# Side-chain requirements for a nanobody against a HicB-like antitoxin

This site on the HicB-like antitoxin domain-containing protein from Levilactobacillus posed a mixed chemical problem. A binder had to cover exposed aliphatic and aromatic side chains while satisfying the hydroxyl, backbone and charged groups among them. All structures and binding effects described here were computed by structure prediction, not measured in a laboratory.

Target sequence: MTNTNIVTYPAVFTATEDDGYFVTFPDIDRATTSGQSLGESLVNATTVLGRALKNHRDDLPVATTLTELTHQHPTEFIQFVAVDLDHAPEQSLPEDTGEIRVAG

Starting nanobody: QVQLVESGGGMVQPGGSLRLSCAASGFTFSLFEMSWVRRAPGKGPEWVSTIQAIIGVALYADSVKGRFTISRDNAKNTLYLQMNSLKPEDTALYYCAAQGFVEARLHWGQGTQVTVSS

Numbering is sequential along each chain, and residues belong to the binder unless marked as the target's. Initially, W47, T50 and L59 covered a patch around target L66, I78 and F80, while P45 and W108 lay against target I6. R39 formed a salt bridge with target D84. Each mutant was made from, and compared with, the incumbent, the best design up to that point.

## 1. Q99->R

The sequence containing Q99->R was predicted to bind far more tightly and became the incumbent. In CDR3, glutamine had hydrogen-bonded to target T8 and rested against target F80. Arginine kept the bond, added another to the same threonine's backbone and contacted target A63 instead.

The pose shifted, letting the Y60 and D62 backbones bond to target Q79 and R105 meet target L60, although E33 and T50 lost some contacts. Arginine's reach and multiple hydrogen-bond donors plausibly supported this arrangement.

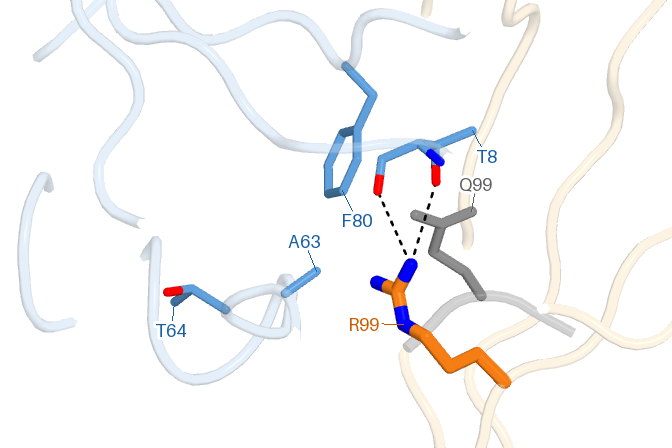
Q99->R is shown with the old side chain gray, the new one orange, and target T8, A63, T64 and F80 blue. The close-ups each come from a single predicted structure, whose polar contacts are dashed; a bond that most other predictions lack is treated as absent in the text.

## 2. R105->S

R105->S severely impaired predicted binding. This CDR3 arginine had hydrogen-bonded to target N5 and the backbones of target T4 and R57, while lying against target L60. The mutant could not be placed reliably, probably because serine was too short to bridge those loops.

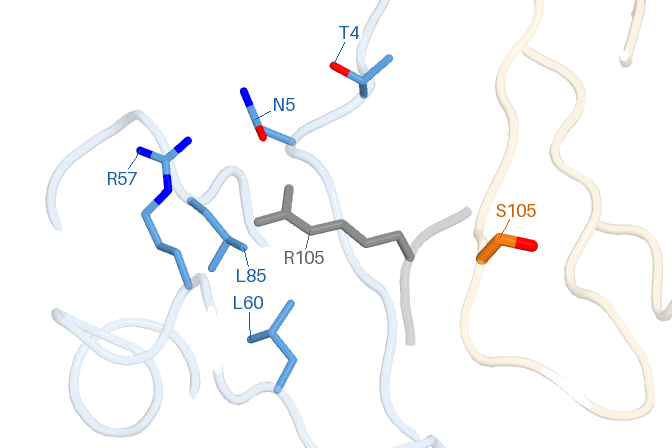
R105->S is overlaid on the incumbent's pose near target T4, N5, R57 and L60.

## 3. E33->N

With E33->N, the binder was expected to bind far worse. The CDR1 glutamate had hydrogen-bonded to the backbone of target L66, and no dependable complex emerged without it. Asparagine is both shorter and neutral, so either difference could have mattered.

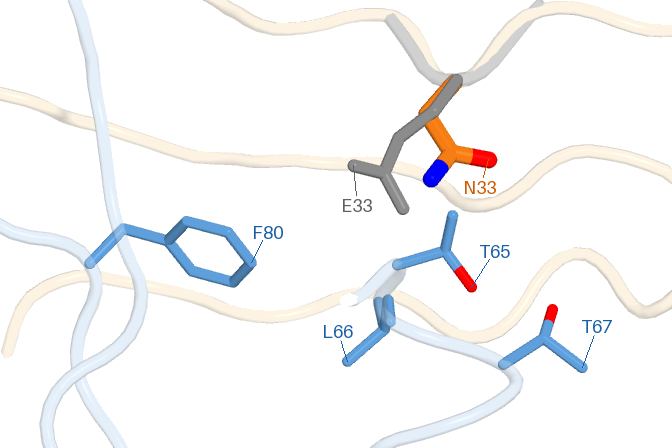
E33->N is overlaid on the incumbent's pose near target T65, L66 and T67.

## 4. T50->F

The T50->F mutant was modelled as binding far more loosely. In CDR2, threonine had only grazed target L66 and F80, whereas phenylalanine packed against both. However, the pose moved, breaking the bonds from E33 to target L66 and from Y60 to target Q79, and separating L59 from target I78. The ring apparently gained local contact by displacing the surrounding interface.

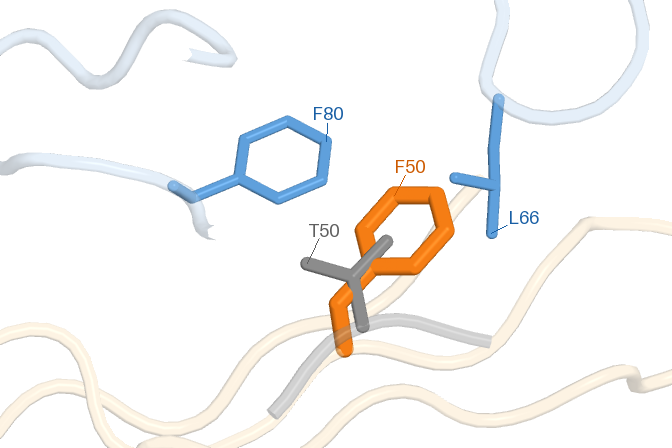
T50->F is shown beside target L66 and F80.

## 5. E33->H

The replacement E33->H brought a large loss in computed binding. No reliable pose remained. Histidine can form hydrogen bonds, but its bulky, mostly neutral ring presumably could not meet the backbone of target L66 as glutamate had.

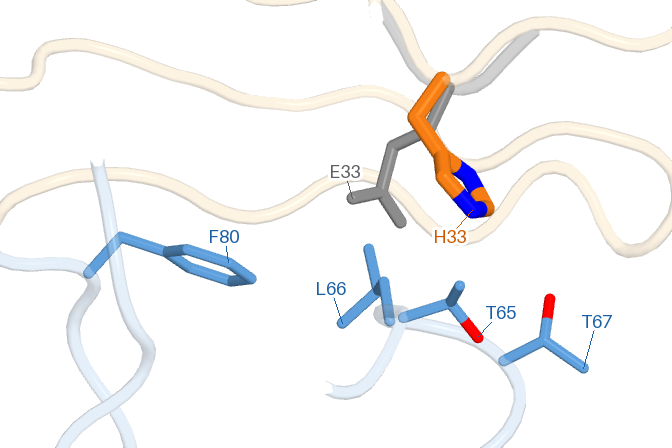
E33->H is superimposed on the incumbent's pose beside target T65, L66 and T67.

## 6. E33->Q

When E33->Q was made, predicted binding was far worse. The binder's placement became uncertain even though glutamine preserved glutamate's length. This suggested that the carboxylate itself mattered, through its charge or as a stronger acceptor for the backbone of target L66.

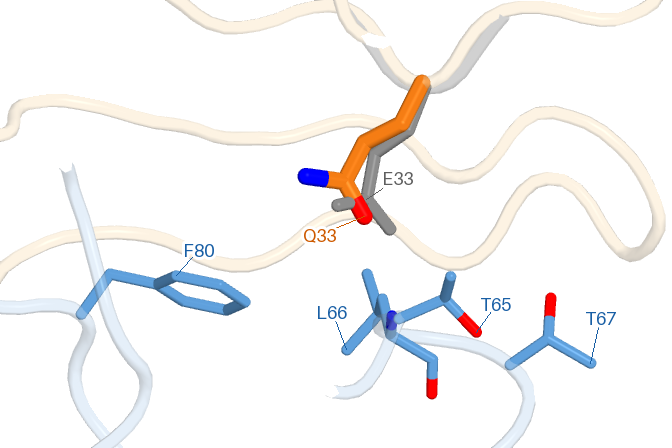
E33->Q is laid onto the incumbent's pose near target T65, L66 and T67.

## 7. A104->F

The sequence carrying A104->F was predicted to bind much more weakly. This CDR3 alanine had sat against target L60, and phenylalanine yielded no trustworthy complex. A space suited to a methyl group may have been too tight for a ring.

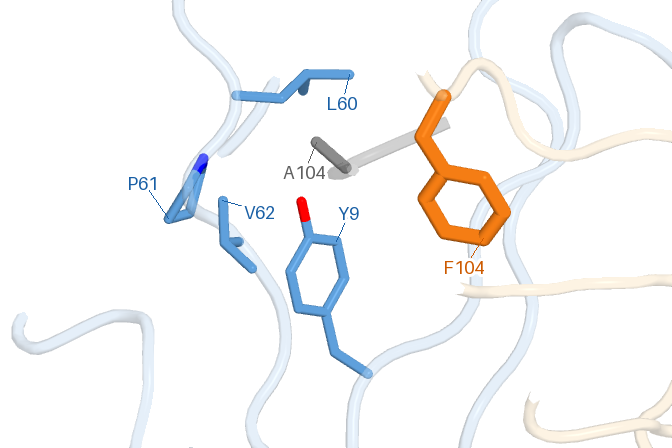
A104->F is overlaid on the incumbent's pose near target Y9, L60, P61 and V62.

## 8. A58->V

A58->V impaired modelled binding. Alanine in this CDR2 position had made marginal contact with target L66, and valine held no consistent target contact. So small a difference did not readily explain the loss.

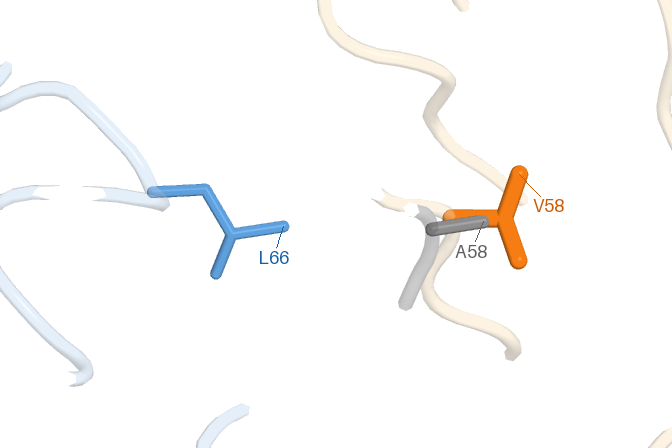
A58->V is shown beside target L66.

## 9. A58->F

With A58->F, the binder was computed to bind far worse. Instead of extending alanine's light contact with target L66, phenylalanine left the pose unresolved. Together with the valine result, this suggested that hydrophobic bulk alone was unhelpful here.

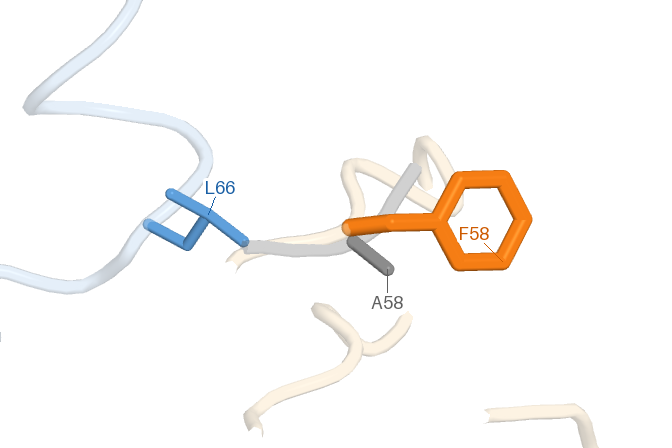
A58->F is superimposed on the incumbent's pose beside target L66.

## 10. A58->P

The A58->P mutant was predicted to bind more tightly, and P58 joined R99 in the incumbent. Proline, like alanine, only brushed target L66, but E33 and T50 now packed against that leucine, while Q52 lost its hydrogen bond to target T67. Proline restricts the backbone in a way valine and phenylalanine do not, so it may have helped by positioning nearby residues.

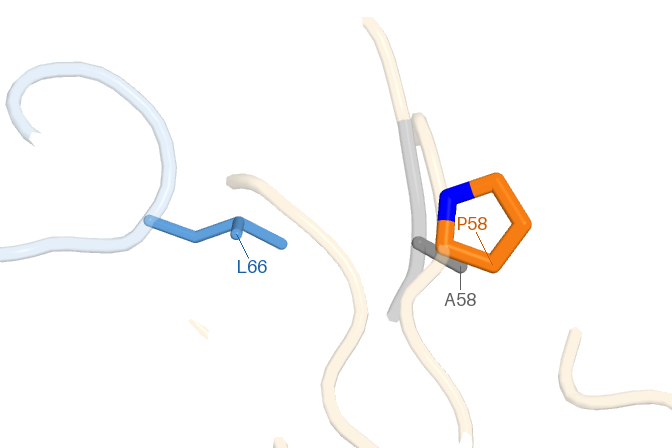
A58->P is shown next to target L66.

## 11. L59->D

L59->D sharply reduced predicted binding. The CDR2 leucine had contacted target L66, I78 and F80, and aspartate gave no credible pose. Burying a carboxylate against these nonpolar side chains would probably have stripped away its water without supplying a partner.

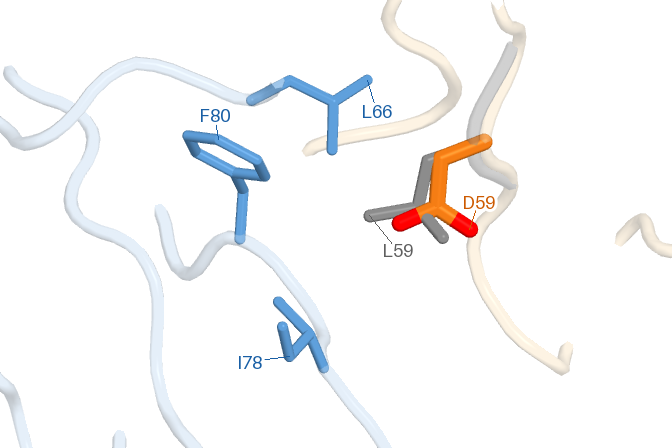
L59->D is overlaid on the incumbent's pose near target L66, I78 and F80.

## 12. E33->Q with P58 present

When E33->Q was made in the newer incumbent, expected binding was again far worse. Glutamate by then lay against target T65 and L66 as well as making its backbone bond. Glutamine could in principle have packed similarly, yet no reliable complex formed, again implicating the carboxylate.

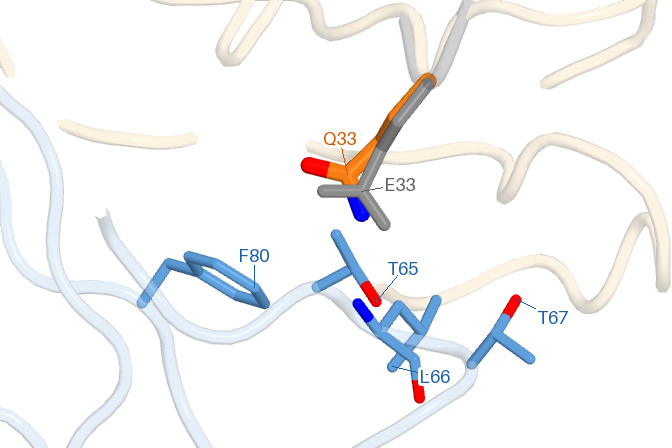
E33->Q is laid onto the incumbent's pose beside target T65, L66, T67 and F80.

## 13. L59->N

The sequence containing L59->N was modelled as binding far more loosely. It could not be positioned with confidence. Because neutral asparagine failed as aspartate had, the likely common cause was the loss of leucine's nonpolar cover over target L66, I78 and F80.

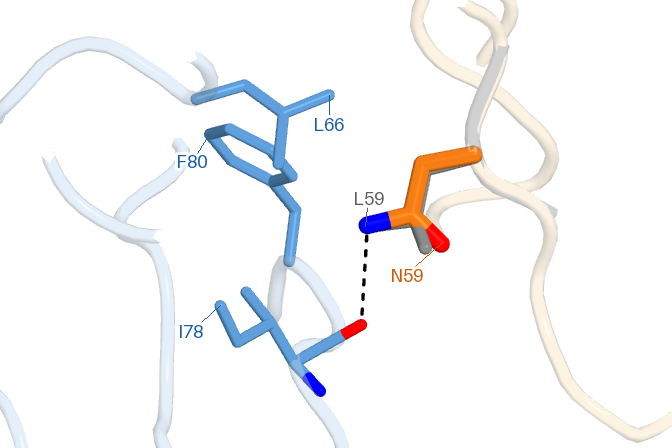
L59->N is shown with target L66, I78 and F80.

## 14. E33->N with P58 present

E33->N once more caused a large impairment in predicted binding. Glutamate's contacts with target T65 and L66 gave way to an undetermined pose. The proline apparently did not compensate for a shorter, uncharged side chain here.

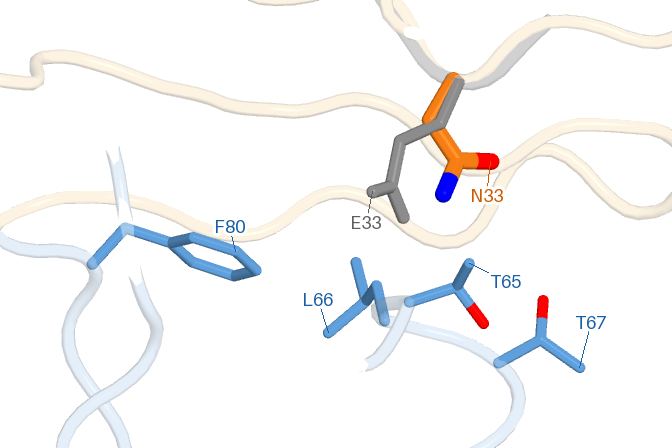
E33->N is superimposed on the incumbent's pose near target T65, L66, T67 and F80.

## 15. R99->W

With R99->W, the binder was expected to bind far worse. Arginine had hydrogen-bonded to both the side chain and backbone of target T8, whereas tryptophan produced no dependable placement. Its rigid indole, with a single donor, probably could not reproduce that geometry.

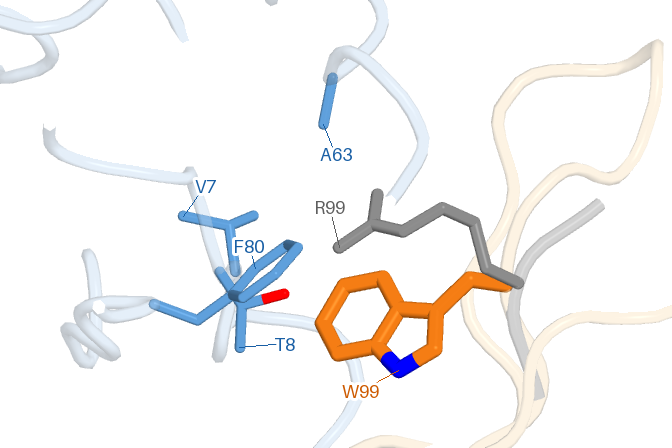
R99->W is overlaid on the incumbent's pose near target V7, T8, A63 and F80.

## 16. V102->E

The sequence carrying V102->E was predicted to bind more tightly and became the incumbent, retaining P58 and R99. Both side chains at this CDR3 position only skimmed target V62, so the contacts did not explain the gain. Glutamate may simply have suited a partly solvated edge better.

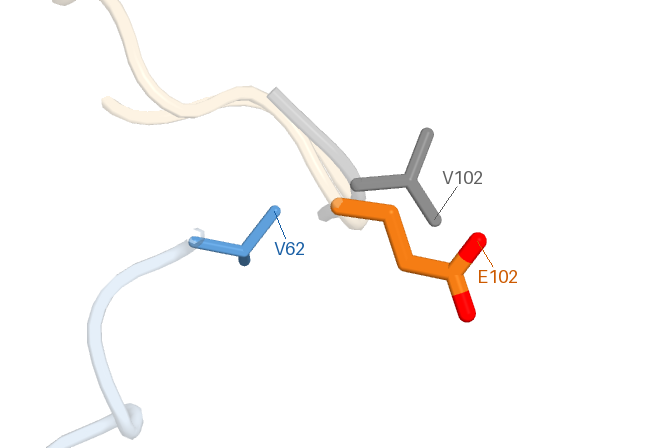
V102->E is shown beside target V62.

## 17. R99->L

R99->L greatly weakened computed binding. Leucine could not replace arginine's hydrogen bond to target T8 and scarcely reached target F80. The pose shifted, and the Y60 and D62 backbones lost their bonds to target Q79, suggesting that position 99 influenced how the whole binder sat.

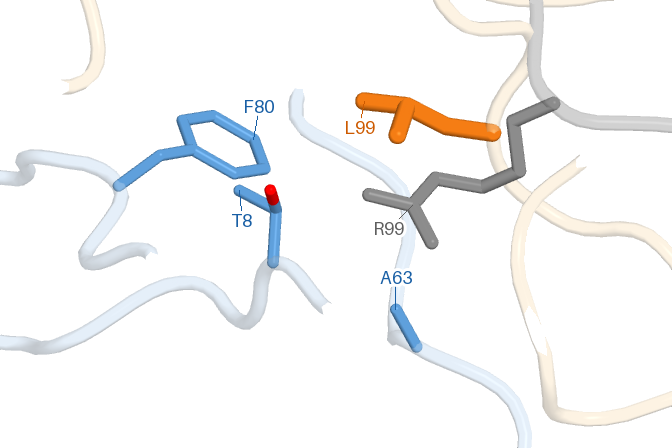
R99->L is shown with target T8, A63 and F80.

## 18. R99->Q

When R99->Q restored the starting residue, predicted binding was worse, and arginine was kept. Glutamine made only glancing contact with target T8 in place of a hydrogen bond. E33 gained bonds to the side chain and backbone of target T67, but these apparently did not make up the difference.

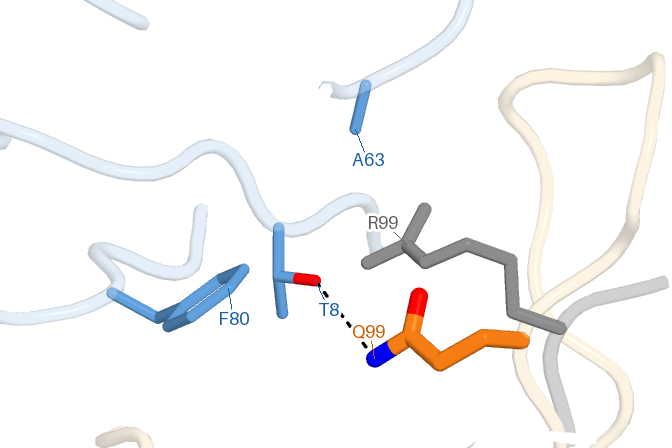
R99->Q is shown near target T8, A63 and F80.

## Overall best design

The best design combined A58->P, Q99->R and V102->E. It was predicted to bind far better than the starting nanobody, with a confidently modelled interface.

Final sequence: QVQLVESGGGMVQPGGSLRLSCAASGFTFSLFEMSWVRRAPGKGPEWVSTIQAIIGVPLYADSVKGRFTISRDNAKNTLYLQMNSLKPEDTALYYCAARGFEEARLHWGQGTQVTVSS

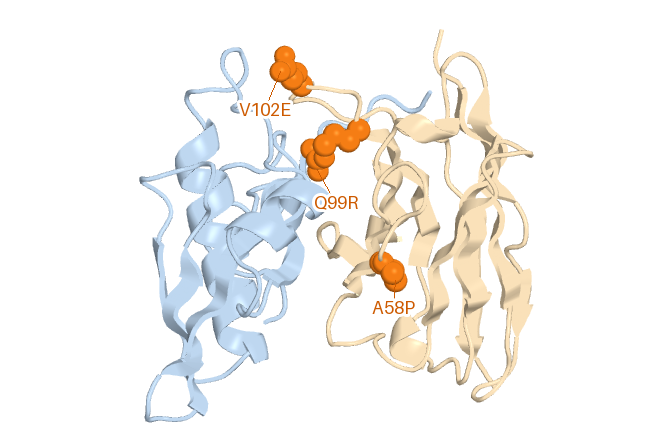
The final complex is shown with the target pale blue, the binder pale orange, and the side chains of P58, R99 and E102 as orange spheres.

## What the target wants from a binder

The predictions favored a nonpolar patch flanked by specific polar anchors. Leucine at 59 covered target L66, I78 and F80, while glutamate at 33 met the backbone of target L66. Long, hydrogen-bond-donating arginines suited position 99, facing target T8, and position 105, facing target N5 and R57. Proline at 58 and glutamate at 102 helped despite little direct contact. Framework residues, including R39, P45, W47 and W108, also carried contacts but were never varied.

The predictions disfavored aromatic bulk at 50, 58, 99 and 104, valine at 58, and small polar side chains at 59 and 105. They also penalized exchanging E33 for an amide or histidine, or R99 for glutamine or leucine. On this surface, preserving the hydrogen bonds and overall fit was favored over enlarging hydrophobic side chains.